The starting design was an antibody Fv set against the tail terminator of a Caudoviricetes phage. All structures and outcomes here came from a predictive model, and none was measured experimentally.

Target: MTVQIIVPNDAEQAVIDELEARGYADAATIIPETKPQLFFRVLSVGGTQRDLVTDTPTMTIETFATLESTASQTANLVVGLLQAAARSGRMGGVPCYGLQVVSLPQNYPLPSVPTHKRYITTIAPALRRAVVNL

Starting design: VH: QVQLVQSGAEVKKPGASVKVSCKASGYTPDFSRTNWMRQAPGQGLEWMGWIRLLDRRTTYADKFQGRVTFTLDTSISTAYMELSRLRSDDTAVYYCARNNGPDGSGKLEYWGQGTLVTVSS VL: DVVMTQSPLSLPVTLGQPASISCRSSQSLVNVNGNNFLHWYLQKPGQSPQLLIYLASNRYSGVPDRFSGSGSGTDFTLKISRVEAEDVGVYYCMQFFGLRPTFGQGTKLEIK

Co-folded model of the target and the binder:
């Protein structure tokens, strides 16, 4: 007997895939020990279910760069790139019905990573849920 | 100094599988990807996919999806490529390649010496 | 997938003369920060490929200064100012914009 369930998609991977598709290959859900000059940490931090088949996860995108101007400019570009992805109807490989920019990039240094400057962006994409057969 | 040393040449029959190893030395990258390429006799380079050391995330070229599997054994710094349901046109030299740490460029700094896989009846 | 087209595919050159290899991509390889994700490799006879130029124009460590790369977006060029006997082999361009790299067909450089 097969049970069909509808579950949240992997919002972190969806955003990471979109960044990679736009040429930002150094994105993950953790801070690596060996840090490149520019990298990203993408975290899902909650959000809401919008309807039976759509979620609006709340997500942070941390832009780390050794130069503060690079961190600031890249964080701003990422906002624009993700807004364009949402307008195109997809976030990475996931159908996306819109994007709320909850917070524009915030300059917020991370003391445990003193070699890099950090800007934090908060977004809430509207993402299609996945179907899983049990 | 990073060296990539691949396993030796193999001769296989159609329908079999092959598993090629790629051992790294003196290096442990975070965002680095081990890329796999092949080169049929007299032909150009063909990308097969990559596996990322940080989280074992993989991407396979469409042509090989469903026939190839990449794995890592981080305890011995070794990547593996397994290709199943071999056919005569899978005869090629197989290469692993990766960069010297995370830089995001995708340049392939270090290449293994290549592994000849011959598929014949 | 991004299609990479090299020209010429065969390049006979007289020793000491310049050589030029063209590479064109089916879509732009420049990201919003201005980096071009295009790399050049040389595969000498019987050897593994070796990196020559990365990000369109940066010479890799140990590569002679007679090699140079240029171009942006979709059109790229590898130049050798004075060809030497050791430059014989097949030259490949490769894009690695995003997730899925692709190679050009290769350009075989020979001394005539």
């Amino acid at each position: 007997m097969t049970v069909q369930i509808i579950v949240p998609n992997d919002a972190e991977q969806a955003v990471i895939d979109e960044l990679e598709a736009r040429g930002y290959a150094d994105a993950a859900t953790i801070i690596p020990e060996t840090k490149p000059q520019l990298f990203f940490r993408v975290l899902s931090v909650g959000g809401t279910q919008r309807d039976l088949v759509t979620d609006t996860p709340t997500m942070t995108i941390e832009t780390f760069a050794t130069l503060e101007s690079t961190a600031s400019q890249t964080a701003n570009l990422v906002v624009g790139l993700l807004q364009a992805a949402a307008r195109s109807g997809r976030m990475g490989g996931v159908p996306c019905y819109g994007l709320q920019v909850v917070s524009l990039p915030q300059n917020y240094p991370l003391p445990s990573v003193p070699t890099h400057k950090r800007y934090i962006t908060t977004i809430a994409p509207a993402l299609r849920r996945a179907v899983v057969n049990l | 100094q990073v060296q990539l040393v691949q396993s030796g040449a193999e001769v296989k029959k159609p329908g079999a599988s092959v598993k090629v190893s790629c051992k790294a030395s003196g290096y442990t990258p975070d965002f680095s990807r081990t890329n796999w390429m092949r080169q049929a006799p007299g032909q150009g380079l063909e990308w097969m996919g990559w596996i990322r050391l940080l989280d074992r995330r993989t991407t396979y070229a469409d042509k090989f999806q469903g026939r190839v599997t990449f794995t890592l054994d981080t305890s011995i710094s070794t990547a593996y490529m397994e290709l199943s349901r071999l056919r005569s046109d899978d005869t090629a030299v197989y290469y692993c390649a990766r960069n010297n740490g995370p830089d995001g460029s995708g340049k392939l700094e270090y290449w293994g010496q290549g592994t000849l896989v011959t598929v014949s009846s | 997938d991004v299609v990479m087209t090299q020209s010429p595919l065969s390049l006979p050159v007289t020793l000491g003369q310049p050589a030029s290899i063209s590479c064109r991509s089916s879509q732009s390889l420049v990201n919003v920060n201005g980096n071009n994700f295009l790399h050049w490799y040389l595969q000498k006879p019987g050897q593994s490929p070796q990196l020559l130029i990365y990000l369109a124009s940066n010479r890799y460590s140990g590569v002679p200064d007679r090699f140079s790369g240029s171009g942006s977006g979709t059109d790229f060029t590898l130049k050798i100012s004075r060809v030497e006997a050791e430059d014989v082999g097949v030259y490949y361009c490769m894009q690695f914009f995003g997730l899925r790299p692709t190679f050009g067909q290769g350009t075989k450089l020979e001394i005539k």

Residues are numbered sequentially along each chain. Binder residues are marked HC (heavy chain) or LC (light chain), and unmarked residues belong to the target.

The Fv lay across a long target loop and the helix before it. HC Phe31 rested among Asp26, Ala27, Ala28, Pro32, Pro36 and Phe39, while HC Arg33, HC Arg52 and HC Arg57 formed salt bridges with Glu20 on the helix. The light chain covered Glu20 and Arg22 to Tyr24, and reached Leu77 and Leu81 on another helix.

## Variant 1

HC Arg33Ser + LC Phe97Thr ranked far lower than the starting design, which remained the template for further replacements. HC Arg33 had paired with Glu20 and hydrogen-bonded to the Ala25 backbone, and LC Phe97 had lain against Arg22 and Gly23. The variant could not be placed reliably. Two short polar side chains probably could not supply the lost charge and surface, but their effects were not separated.

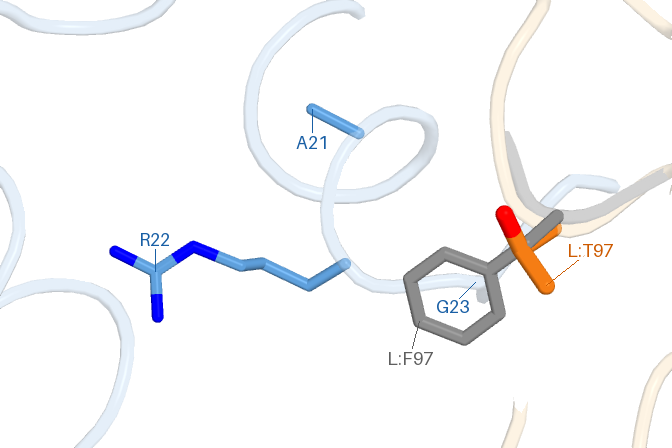
LC Phe97Thr is overlaid on the earlier pose near target Ala21, Arg22 and Gly23, with the old side chain gray, the new one orange and target residues blue. Only one of the repeated predictions is pictured each time, with dashes for its possible hydrogen bonds; some don't hold up in repeat predictions, and the text doesn't count them.

## Variant 2

Computed binding went down sharply with HC Gly104Lys. The backbone of this CDR-H3 glycine had hydrogen-bonded to Asp26, and with lysine no dependable pose emerged. Although a positive charge might seem suited to the nearby aspartate, the loop may have needed glycine's small size or backbone freedom.

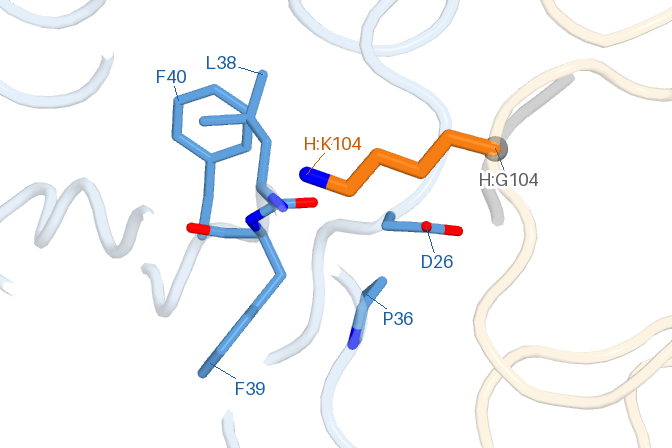
HC Gly104Lys is superimposed on the earlier pose beside target Asp26, Pro36 and Leu38 to Phe40.

## Variant 3

LC Gly98Arg ranked about level with the template and was not retained. The CDR-L3 glycine had only grazed Glu20, Ala21 and Gly23, whereas arginine settled against Gly23. Gains elsewhere included a salt bridge from HC Arg33 to Asp26, but LC Phe97 lost its packing on Arg22 and Gly23, as did LC Val32 on Tyr24. These shifts may have cancelled out.

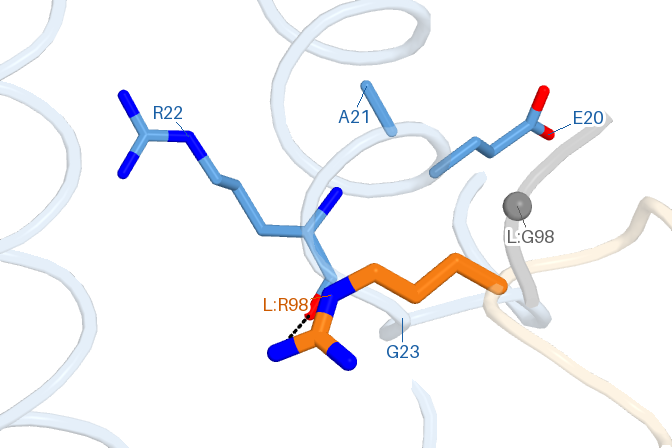
LC Gly98Arg is shown with target Glu20 to Gly23.

## Variant 4

HC Asp30Glu + LC Phe97Leu left computed binding essentially unchanged, and the template stood. In CDR-H1, glutamate kept aspartate's contact with Pro32 and hydrogen bond to the Thr34 backbone. It added a bond to the Glu33 backbone, but also approached that residue's like charge. The LC leucine only brushed Arg22 and Gly23, suggesting that the phenylalanine's packing was either dispensable or compensated.

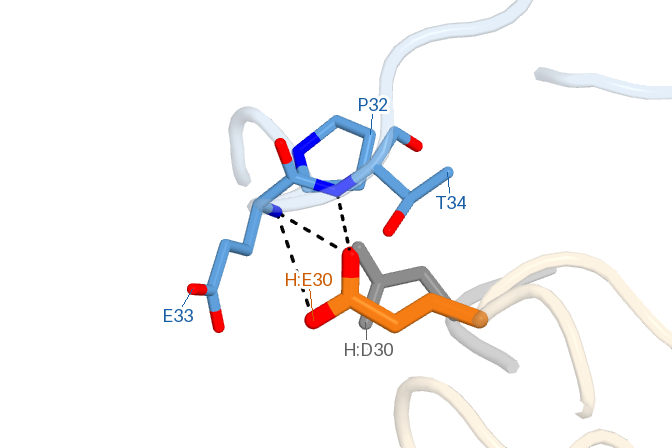
HC Asp30Glu is shown beside target Pro32, Glu33 and Thr34.

## Variant 5

HC Arg52Met was predicted to impair binding severely. The CDR-H2 arginine had formed a salt bridge with Glu20 and a hydrogen bond to the Ala27 backbone, and without it the pose was uncertain. Methionine preserves much of the length but has no charge or side-chain hydrogen-bond donor, so the polar tip was probably what mattered.

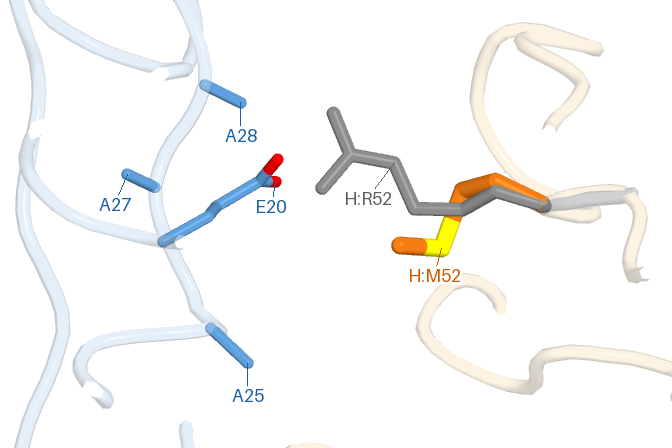
HC Arg52Met is laid over the earlier pose with target Glu20, Ala25, Ala27 and Ala28.

## Variant 6

With HC Leu54Phe, the design ranked lower. The CDR-H2 leucine had rested on Ile30, and phenylalanine reached Ala28 as well. The added contact did not explain the decline, although a rigid ring may have fitted this stretch of loop less comfortably.

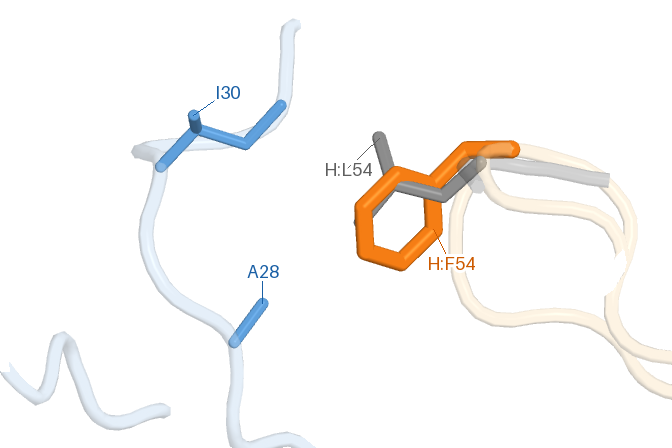
HC Leu54Phe appears next to target Ala28 and Ile30.

## Variant 7

LC Leu99Ala was predicted to improve binding, and this variant became the template. Both side chains packed from CDR-L3 against Glu20, while the salt bridge from HC Arg52 to Glu20 disappeared in the variant. The contacts therefore offered no clear explanation. Possibly a smaller nonpolar group was easier to accommodate beside the charged glutamate.

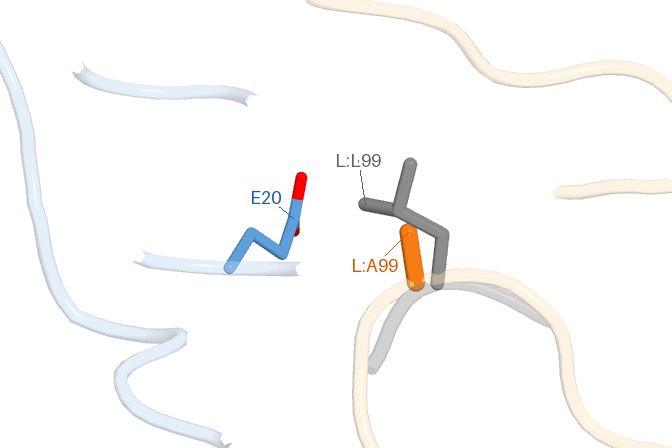
LC Leu99Ala is shown with target Glu20.

## Variant 8

Computed binding went up with HC Pro29Phe + HC Pro102Gly, and both replacements were carried forward. HC Pro29 had scarcely reached Pro32, whereas phenylalanine lay on Thr34 and Pro36. HC Pro102 had packed against Pro36, which glycine merely skimmed, so coverage of that residue shifted from CDR-H3 toward CDR-H1. HC Asp30 also gained packing on Pro32 and hydrogen bonds with Glu33 and Thr34. Aromatic rings often pack well on proline, and glycine may have relaxed CDR-H3, but neither replacement was tested alone.

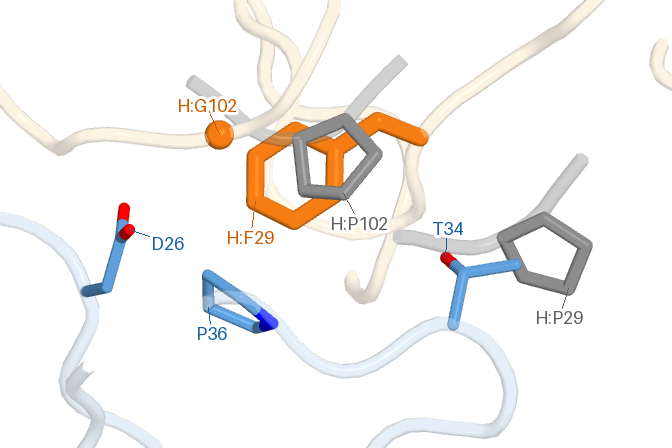
HC Pro29Phe + HC Pro102Gly is shown with target Asp26, Thr34 and Pro36.

## Variant 9

HC Phe31His + HC Leu54Ile ranked far below the new template. HC Phe31 had been seated among the target's loop residues and Phe39, and HC Leu54 had contacted Ile30 and Pro32. No trustworthy pose was obtained. The more polar ring or the altered branching could each have disturbed packing, and this pair alone could not distinguish them.

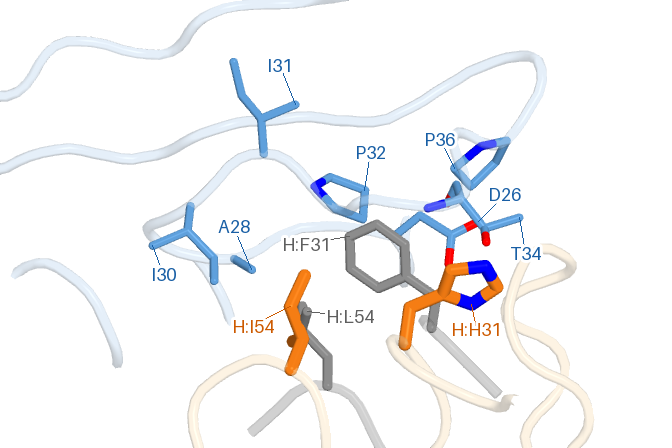
HC Phe31His + HC Leu54Ile appears among target residues including Asp26, Ala28, Ile30, Pro32 and Pro36.

## Variant 10

On its own, HC Phe31His sent computed binding steeply down. Phenylalanine had contacted Asp26, Ala27, Ala28, Pro32, Pro36 and Phe39, but histidine held no consistent contact, and light-chain interactions with Gly23 and Tyr24 were also lost. This largely nonpolar site appeared to need a hydrophobic ring. The replacement was sufficient to account for the preceding result, leaving the effect of HC Leu54Ile unknown.

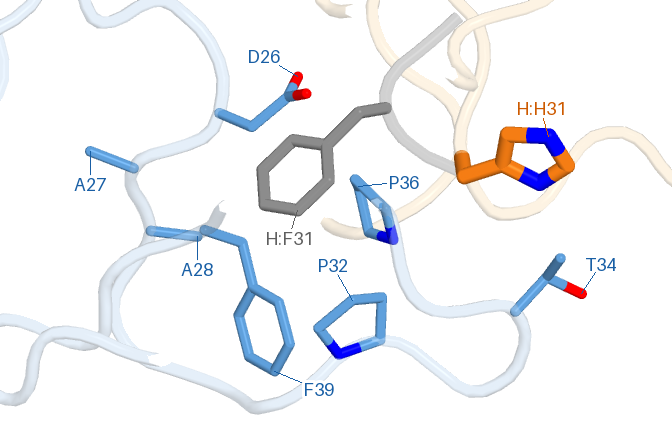
HC Phe31His is shown with target Asp26 to Ala28, Pro32, Thr34, Pro36 and Phe39.

## Variant 11

HC Gly104Arg ranked much lower than the template. Here the glycine had made only glancing contact with Gly23, Ala25 and Asp26, yet the arginine variant could not be positioned with confidence. Together with the lysine result, this pointed to a need for space or flexibility, although only long, positive side chains were tried.

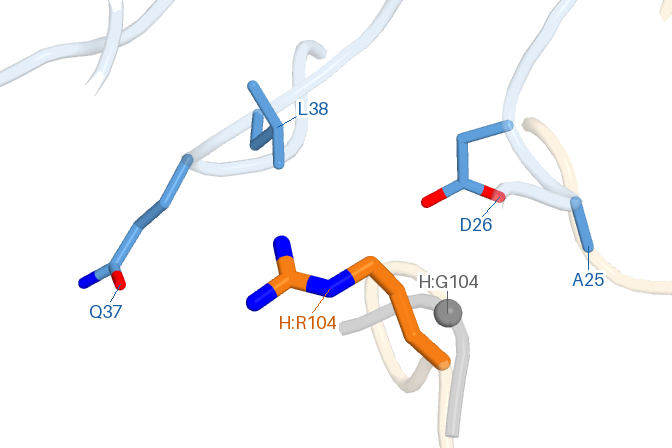
HC Gly104Arg is drawn near target Ala25, Asp26, Gln37 and Leu38.

## Variant 12

HC Asp103Leu was predicted to impair binding greatly. The CDR-H3 aspartate had lightly touched Asp26, and leucine was similarly peripheral at Gly23. Elsewhere, HC Asp30 lost a hydrogen bond to Thr34 and LC Val32 lost its packing on Leu77. The direct contacts did not explain so large an effect, and the aspartate may instead have supported the loop's shape.

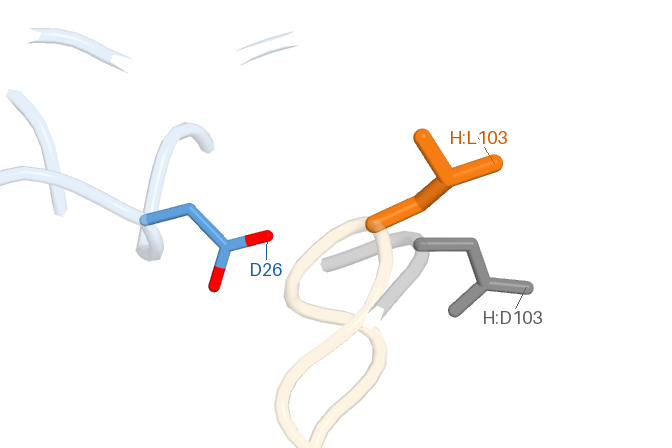
HC Asp103Leu is shown near target Asp26.

## Variant 13

LC Val32Leu ranked higher and was adopted into the template. Like valine, the CDR-L1 leucine lay against Leu77 and Leu81, but its backbone also hydrogen-bonded to Tyr24. LC Asn31 gained packing on Tyr24 and a bond to the Gly23 backbone, and HC Gly102 formed a backbone-to-backbone bond with Gln37. The longer side chain may have reached the hydrophobic patch while letting its loop settle more favorably.

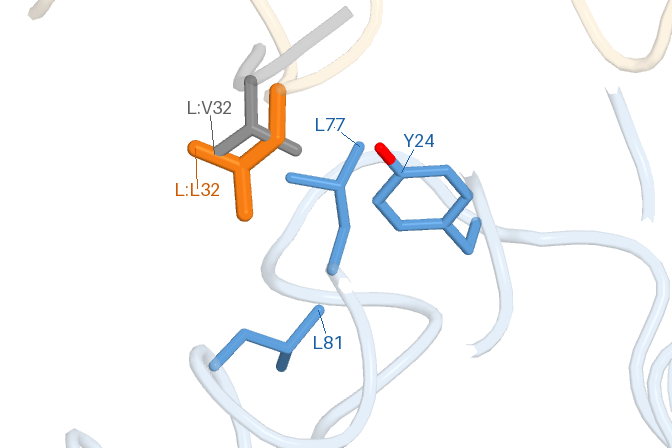
LC Val32Leu appears with target Tyr24, Leu77 and Leu81.

## Variant 14

HC Tyr27Leu made little difference to the ranking and was not kept. The CDR-H1 tyrosine had leaned on Thr34, whereas leucine found no lasting contact. That packing was probably expendable, perhaps because HC Phe29 and HC Asp30 also engaged Thr34.

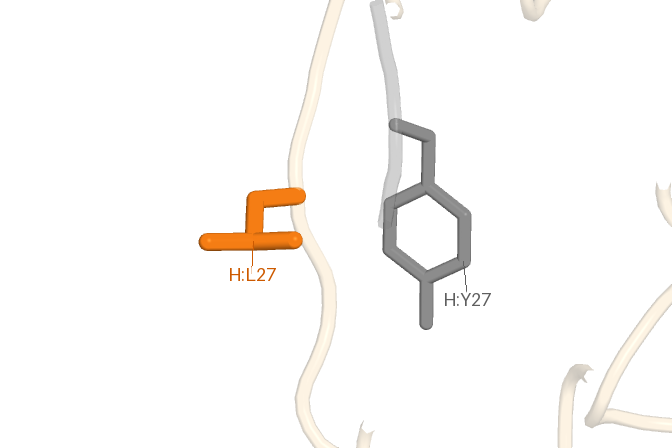
HC Tyr27Leu is shown with the earlier binder overlaid on the new pose and no target residue near enough to draw.

## Final design and target preferences

The best design was variant 13, carrying HC Pro29Phe + HC Pro102Gly + LC Val32Leu + LC Leu99Ala. It ranked far higher than the starting design, and its interface was predicted with confidence.

Final design: VH: QVQLVQSGAEVKKPGASVKVSCKASGYTFDFSRTNWMRQAPGQGLEWMGWIRLLDRRTTYADKFQGRVTFTLDTSISTAYMELSRLRSDDTAVYYCARNNGGDGSGKLEYWGQGTLVTVSS VL: DVVMTQSPLSLPVTLGQPASISCRSSQSLVNLNGNNFLHWYLQKPGQSPQLLIYLASNRYSGVPDRFSGSGSGTDFTLKISRVEAEDVGVYYCMQFFGARPTFGQGTKLEIK

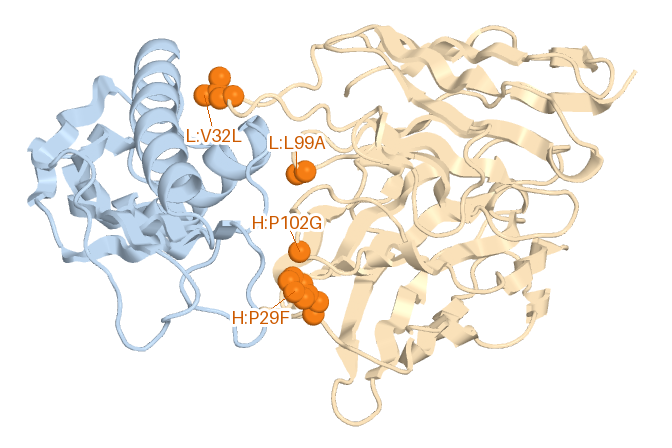
The final complex is shown with the target pale blue, the binder pale orange and side chains that differ from the start as orange spheres.

The predictions favored a hydrophobic ring at HC Phe31 against the target's loop, flanked by HC Phe29 over Thr34 to Pro36, HC Asp30 hydrogen-bonding to Glu33 and Thr34, and HC Leu54 on Ile30 and Pro32. The acidic helix was met by positive charge, with HC Arg33 and HC Arg57 pairing with Glu20, and the latter also with Asp17. HC Arg52 bonded to the Ala27 backbone and was the only one of these arginines tested alone. In the light chain, the predictions preferred the longer aliphatic LC Leu32 against Leu77 and Leu81, and the small LC Ala99 beside Glu20.

They also favored keeping HC Asp103 and HC Gly104 despite their sparse contacts. The replacements predicted to be worth avoiding were a polar ring at HC 31, methionine at HC 52, phenylalanine at HC 54, leucine at HC 103, long positive side chains at HC 104, and the joint shortening of HC Arg33 and LC Phe97.